User: The target is a DUF4259 domain-containing protein from Kribbella. Its largely helical site mixes tryptophans, leucines and small alanines with polar and charged groups. How can a binder cover the greasy parts while accommodating groups that need water or a hydrogen-bond partner?

The target sequence is: MVLEQLPTERVPMWAAEWLVQGYDGDALAELAGLSGRDTREVRDLLPAALADAGVDVMSSEQAAFKMAYDHIATLHLEGRVRWEWAVNQVVGLVFAAGHADVAFEQPLGALWEVDDDLDGPWSRTKDELAEVVRQACVEQLRK

The starting minibinder, of 64 residues, is: SLKEFLQELAQAHFEKIFQIMQYNIENDDDDDDDDDEEENREILEELKDDIESKADEFVEEALR

Expert: This binder approaches the problem by laying its first and last helices against the site. All structures and outcomes here are computed, with nothing measured in a lab. Each trial alters the best design so far and is compared with it.

User: The first trial puts glutamine in place of Phe5 and histidine in place of Leu47. On the binder's first helix, Phe5 touches target Leu6, Trp14, Trp18, Leu46 and Leu50; on its last, Leu47 touches target Met67 and His71. Would it bind better or worse?

Expert: Worse, the prediction says. The glutamine keeps target Trp14 and hydrogen-bonds to Glu17 and Trp18, but leaves the leucines. The histidine keeps the old partners and adds target Ala68. Either new polar group could be costly to bury.

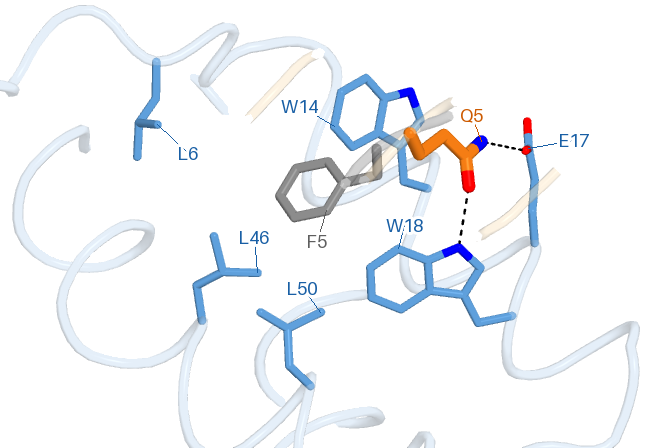
Glutamine in place of binder Phe5 near target Trp14, Glu17 and Trp18, with the old side chain gray, the new one orange and target residues blue. Only one of the repeated predictions is pictured each time, with dashes for its possible hydrogen bonds; the text counts only contacts that most of the models share.

User: Binder Phe58, on the last helix, rests against target Ser59, Ser60 and Ala63. Is histidine in its place enhancing, neutral or detrimental for affinity?

Expert: Neutral, as modelled. Histidine meets the same residues, so a smaller, more polar ring seems adequate. Ties are not carried forward, and the starting design stays.

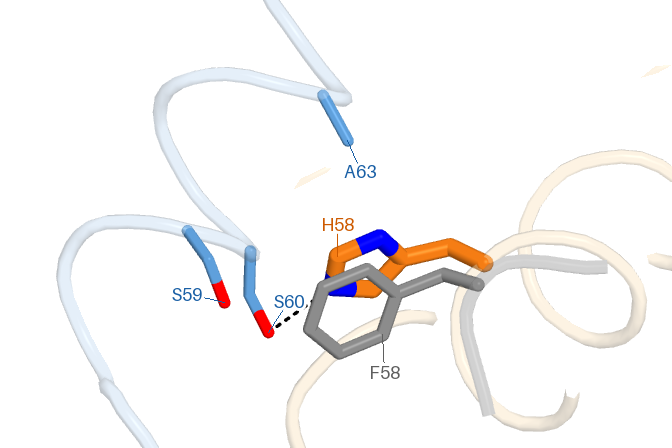
Histidine in place of binder Phe58, beside target Ser59, Ser60 and Ala63.

User: Next come methionine in place of Phe5, in the tryptophan and leucine patch, and alanine in place of His13, which touches target Val2 and Glu61 and hydrogen-bonds to Ser60. These would impair recognition: true?

Expert: Not true; predicted recognition stays steady. Methionine covers the patch except for target Leu46, while alanine touches only target Ser60. The histidine's hydrogen bond appears dispensable in this pairing.

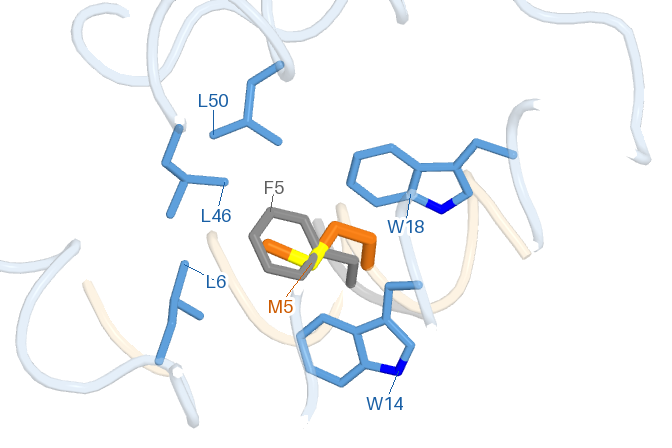
Methionine in place of binder Phe5, among target Leu6, Trp14, Trp18, Leu46 and Leu50.

User: Binder Leu2 begins the first helix against target Trp18, Tyr23 and Val55. Is histidine in its place bad news for binding?

Expert: No, it is predicted to be neither good nor bad. Histidine only grazes those residues and target Gln21, which suggests that snug packing at this tip matters little.

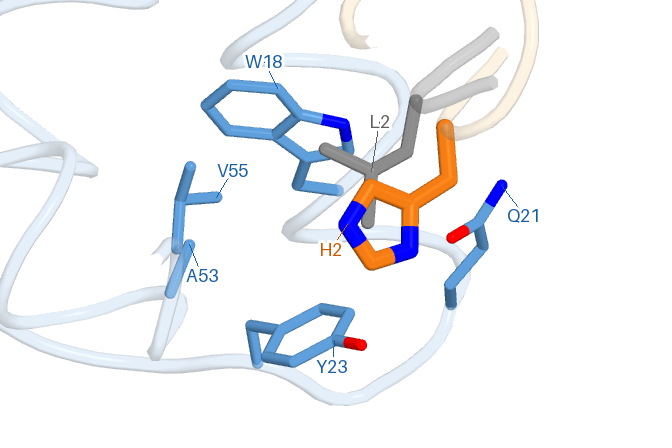
Histidine in place of binder Leu2, near target Trp18, Gln21, Tyr23 and Val55.

User: Would binding be better or worse with threonine in place of Ile51, which meets target Met67 from the last helix?

Expert: Neither; it is expected to be similar. Threonine still touches target Met67, though binder Leu47 no longer does. It branches like isoleucine and retains a methyl group, which may suffice.

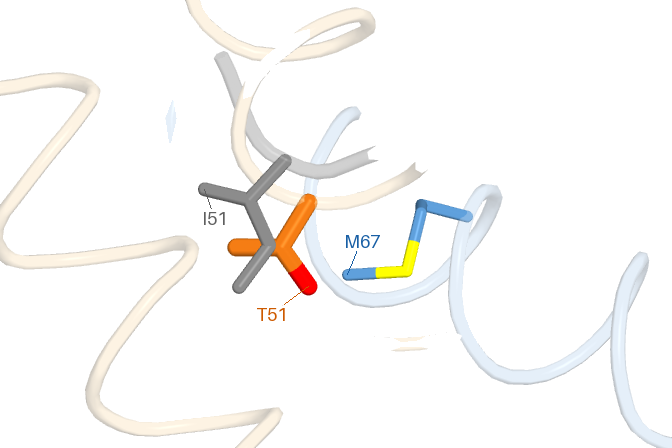
Threonine in place of binder Ile51, beside target Met67.

User: Take glutamine in place of Glu8, which lies against target Trp14, with alanine in place of His13, the hydrogen-bond partner of target Ser60. Enhancing, neutral or detrimental?

Expert: Neutral for predicted affinity. Glutamine stays against target Trp14 and alanine against Ser60. Glutamine has nearly the shape of glutamate, so that packing probably needs no charge.

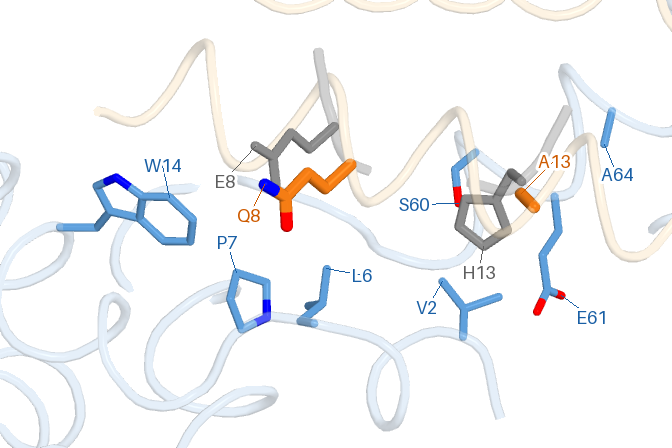
Alanine in place of binder His13 and glutamine in place of Glu8, near target Val2, Trp14, Ser60 and Glu61.

User: On the first helix, binder Ala12 grazes target Val2, and binder Ile20 meets target Leu93 and Ala96. Is it true that tyrosine in place of Ala12 and valine in place of Ile20 would impair recognition?

Expert: No, computed recognition holds steady. Tyrosine lies along target Gln5, Leu6 and Pro7, hydrogen-bonding to the Gln5 backbone, and valine keeps isoleucine's partners. Losses elsewhere, including binder Ile17 against target Leu93, may offset the gains.

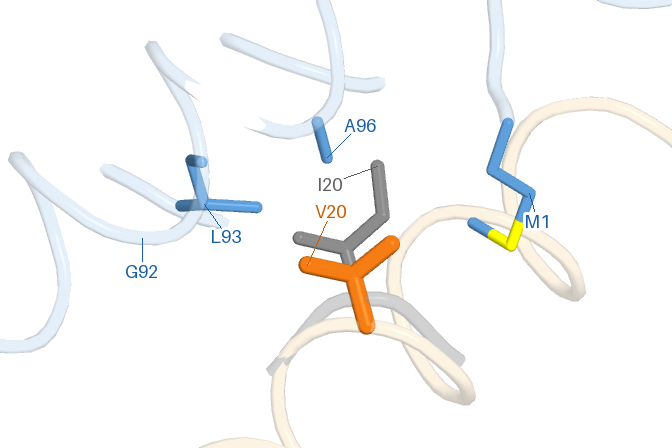
Valine in place of binder Ile20, near target Gly92, Leu93 and Ala96.

User: Is aspartate in place of Phe58, the ring over target Ser59, Ser60 and Ala63, bad news for binding?

Expert: Yes, the prediction is bad news. Aspartate hydrogen-bonds to target Ser60 but gives up the ring's packing. Since histidine is tolerated, this surface probably prefers a flat ring to a short, strongly hydrated carboxylate.

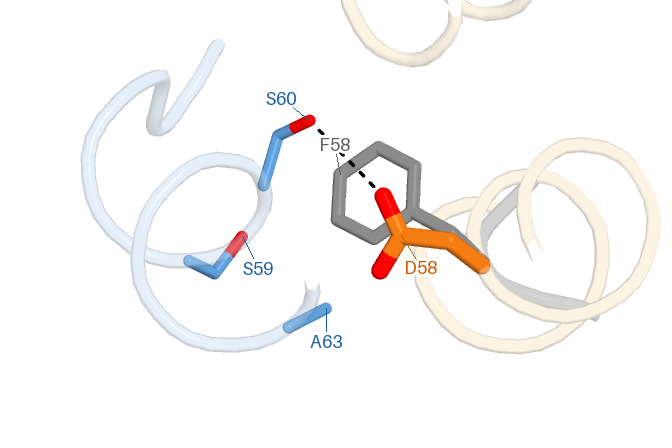
Aspartate in place of binder Phe58, beside target Ser59, Ser60 and Ala63.

User: Binder Ser1 has a backbone hydrogen bond with target Glu17, and binder Leu2 touches target Trp18, Tyr23 and Val55. Is binding better or worse with alanine in place of Ser1 and methionine in place of Leu2?

Expert: Neither, by the prediction. Alanine rests on target Glu17 without the hydrogen bond, and methionine takes over leucine's contacts. This end again looks permissive.

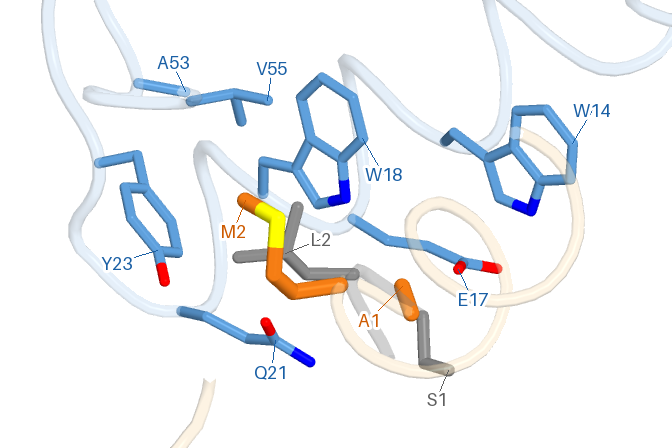
Methionine in place of binder Leu2 and alanine in place of Ser1, near target Glu17, Trp18, Tyr23 and Val55.

User: How would you classify leucine in place of Asn24, which sits late in the first helix against target Gly92?

Expert: As neutral for modelled affinity. Leucine touches target Gln89 as well as Gly92, but these may offer too little nonpolar surface to reward it.

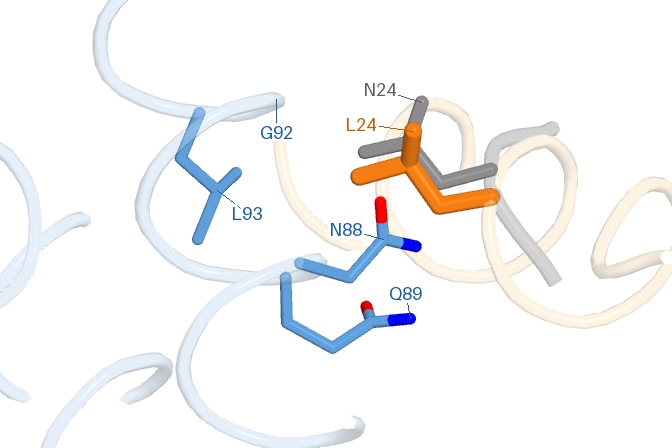
Leucine in place of binder Asn24, near target Asn88, Gln89, Gly92 and Leu93.

User: Lysine in place of Asn24, by target Gly92, together with arginine in place of Lys54, by target Met67, would impair recognition. True?

Expert: Not true; expected recognition is about the same. Both contacts persist, while the new lysine hydrogen-bonds to target Asn88 and arginine forms a salt bridge with target Asp70. These links may only repay the cost of shedding water.

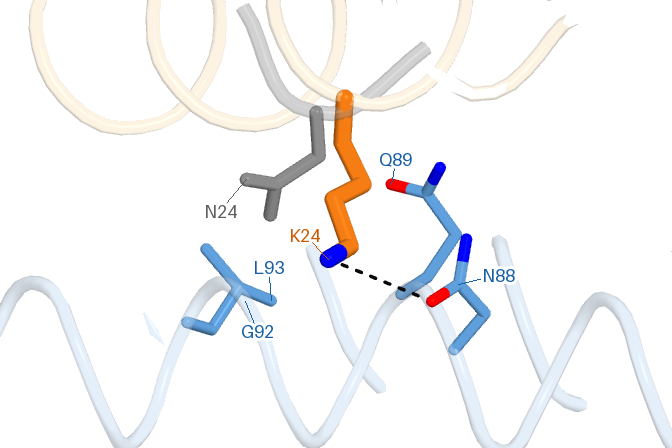
Lysine in place of binder Asn24, near target Asn88, Gln89, Gly92 and Leu93.

User: Now comes glutamate in place of Phe5, whose ring touches target Leu6, Trp14, Trp18, Leu46 and Leu50. Is that bad news for binding?

Expert: No, it is good news for predicted binding, and this becomes the best design so far. Glutamate leaves the leucines but lies against both tryptophans and hydrogen-bonds to target Trp18, despite the like charge of target Glu17 nearby. Binder His13 and Lys16 also gain contact with target Leu3.

A carboxylate is a good acceptor for tryptophan's ring NH, which may help. Yet glutamine also bonds to Trp18 in the first trial's poorer design, so the difference could lie in the charge, the shifted contacts or that trial's other substitution.

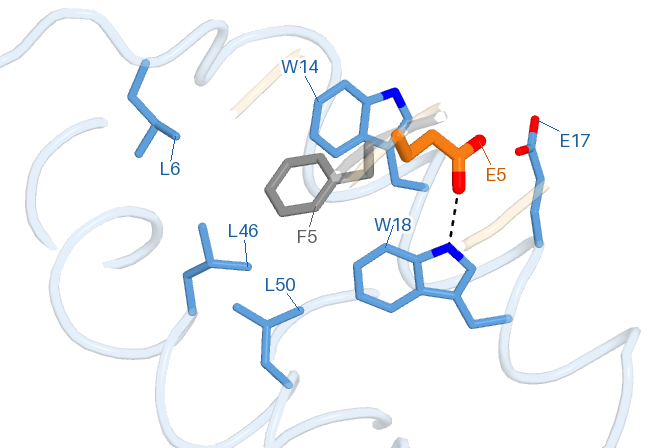
Glutamate in place of binder Phe5, among target Leu6, Trp14, Glu17, Trp18, Leu46 and Leu50.

User: With binder Glu5 kept, His13 touches target Met1, Leu3, Gln5, Ser60 and Glu61, while binder Phe58 covers target Ser59, Ser60 and Ala63. Would binding be better or worse with alanine in place of His13 and tryptophan in place of Phe58?

Expert: Better, as computed, and both are carried forward. Alanine touches only target Ser60. Tryptophan keeps the old ring's partners, reaches target Val57 and hydrogen-bonds to the backbone of Met58. A broader ring with a donor plausibly suits this loop and helix junction. Alanine appears in earlier neutral pairs, but neither substitution is tested alone, so the gain belongs to the pair.

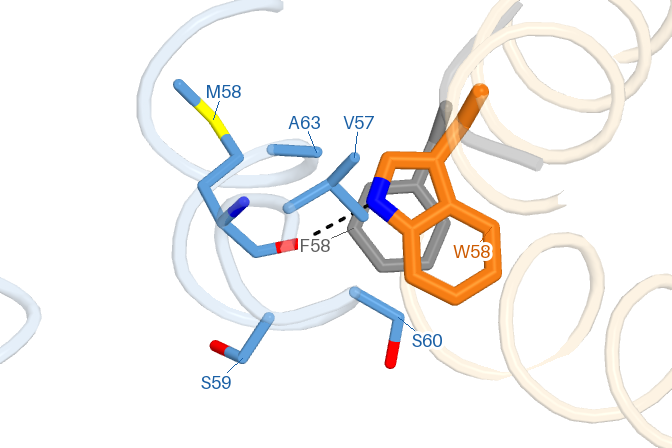
Tryptophan in place of binder Phe58, beside target Val57, Met58, Ser59, Ser60 and Ala63.

User: Classify aspartate in place of binder Tyr23, which has no lasting target contact, combined with glutamine in place of Ala62, which skims target Gly54, Val55 and Val57.

Expert: Detrimental to predicted affinity, so neither is kept. Aspartate also finds no stable partner, while glutamine touches target Val55 and hydrogen-bonds to Ser59 and the Asp56 backbone. These contacts do not explain the decline.

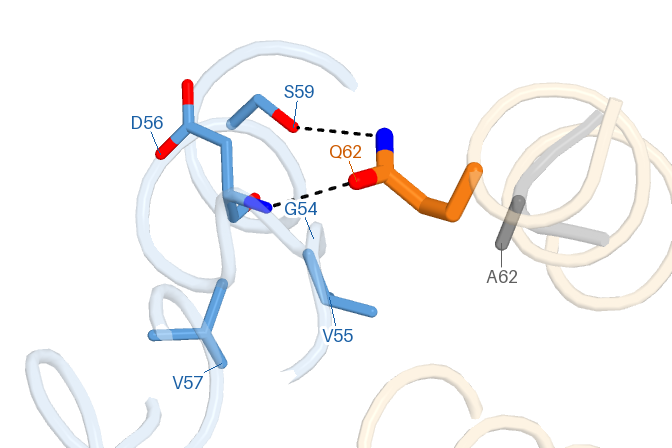
Glutamine in place of binder Ala62, near target Val55, Asp56 and Ser59.

User: Binder Asp28, in a loop, now only brushes target Asn88, as binder Glu42 does target Arg80. Glutamate in place of Asp28 and lysine in place of Glu42 would impair recognition: true?

Expert: Not true; modelled recognition stays level. The longer glutamate hydrogen-bonds to target Gln89. Lysine hardly meets target Arg80, perhaps why reversing the charge shows no clear cost.

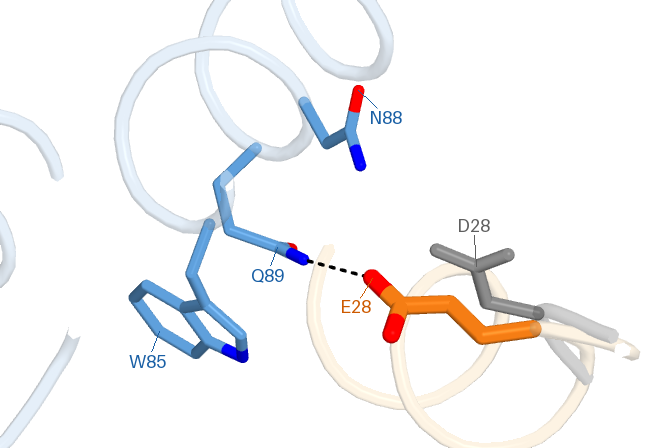
Glutamate in place of binder Asp28, near target Trp85, Asn88 and Gln89.

User: Binder Lys16, midway along the first helix, lies against target Leu3 and Gln5. Is serine in its place bad news?

Expert: Yes, for predicted binding it is. Serine touches the same residues, though binder Ile43 loses a backbone hydrogen bond with target His71. Lysine's long chain may cover the target's N-terminal segment more fully, and serine generally favors helices less.

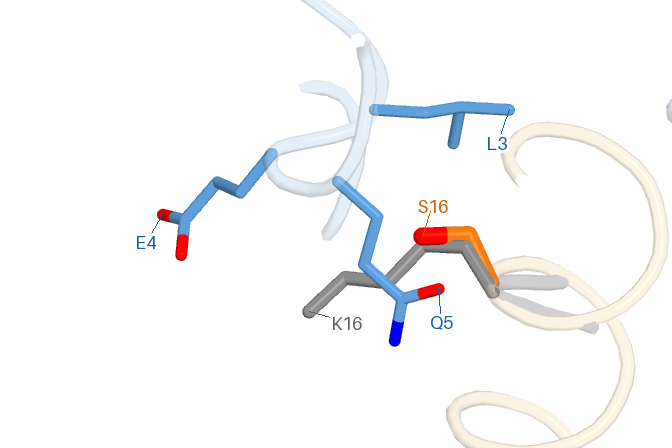
Serine in place of binder Lys16, beside target Leu3, Glu4 and Gln5.

User: Binder Ile20 meets target Leu93 and Ala96, and binder Ile25 meets target Trp85. Is binding better or worse with threonine in place of Ile20 and methionine in place of Ile25?

Expert: Worse, according to the prediction. Both keep their partners, and methionine adds target Gln89, but binder Leu9 parts from target Leu46. A hydroxyl on a greasy patch could be costly, as could methionine's flexibility; this trial cannot separate them.

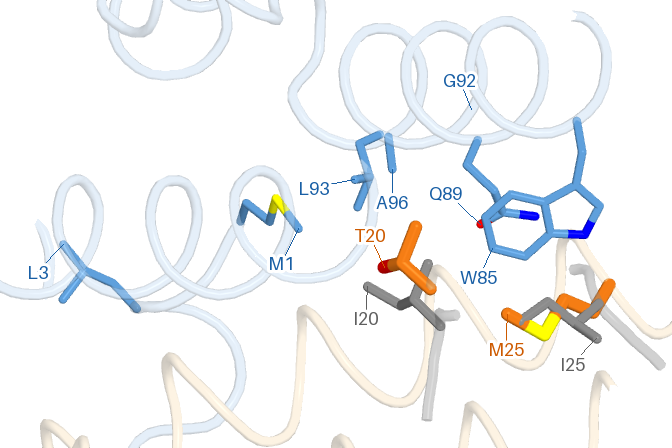
Threonine in place of binder Ile20 and methionine in place of Ile25, near target Trp85, Gln89, Leu93 and Ala96.

User: Binder Glu5 lies against target Trp14 and Trp18, hydrogen-bonding to the latter, close to Glu17. Is tryptophan in its place enhancing, neutral or detrimental?

Expert: Strongly detrimental to computed affinity. The new ring touches both target tryptophans, but the hydrogen bond disappears and binder Leu9 loses target Trp14 and Leu46. Phenylalanine and methionine manage without that bond, so tryptophan's bulk may also be disturbing the neighboring packing.

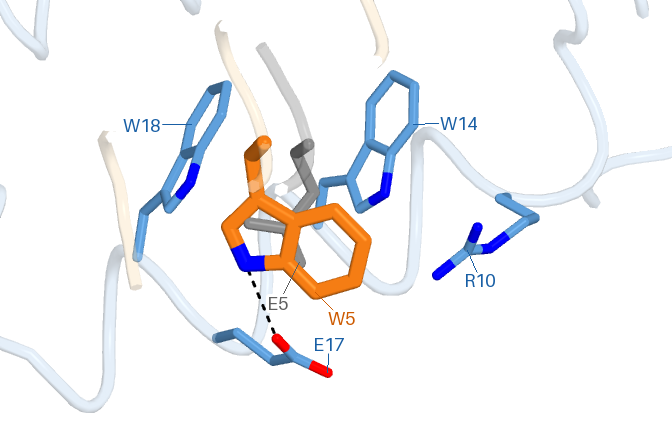
Tryptophan in place of binder Glu5, near target Arg10, Trp14, Glu17 and Trp18.

User: Serine in place of Leu9, which touches target Trp14 and Leu46 from the first helix, would impair recognition. True?

Expert: True, predicted recognition is greatly impaired. Serine touches only target Val2. Binder Glu5 also stops packing against target Trp18, and binder Leu6 leaves target Val55. Leucine probably acts as a hydrophobic anchor that seats this stretch of helix.

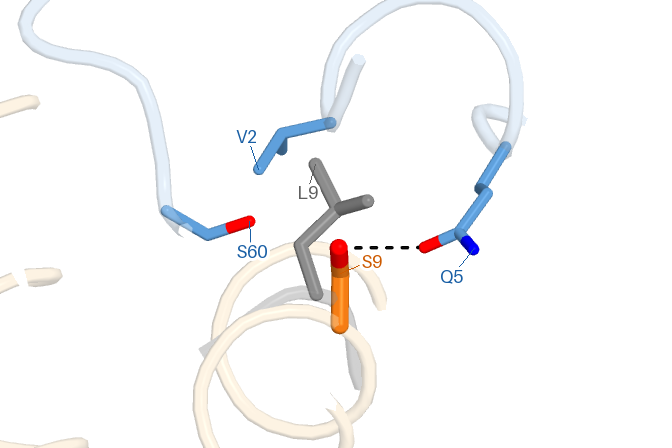
Serine in place of binder Leu9, with the old binder laid onto the new pose, near target Val2, Gln5 and Ser60.

User: Which design is best overall?

Expert: The one with glutamate in place of Phe5, alanine in place of His13 and tryptophan in place of Phe58. It is predicted to be far better than the start, with a confidently modelled interface.

Its sequence is: SLKEELQELAQAAFEKIFQIMQYNIENDDDDDDDDDEEENREILEELKDDIESKADEWVEEALR

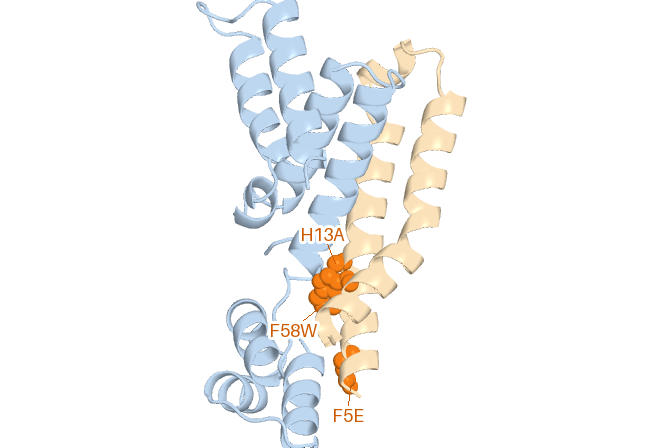
The whole final complex, with the target pale blue, the binder pale orange and side chains that differ from the start as orange spheres.

User: What does this target want from a binder?

Expert: The predictions favor glutamate at binder position 5, bonding to target Trp18, beside leucine at 9, against target Trp14 and Leu46. They favor a ring at binder position 58, best as tryptophan paired with alanine at 13, and lysine over serine at 16.

Binder Phe14, Ile17, Ile20, Met21, Ile25, Ile43 and Leu47 supply a nonpolar face for the target helices bearing Met67, Trp85 and Leu93, while binder Glu39 and Glu46 pair with target Arg80. None is varied alone, so their importance is inferred mainly from contacts. Binder positions 2, 24 and 51 appear tolerant.

The predictions disfavor tryptophan at binder position 5 and serine at 9 most strongly, and also aspartate at 58 and threonine at 20 combined with methionine at 25. Added hydrogen bonds often bring no predicted gain; those in the improved designs come from side chains that also pack against the target.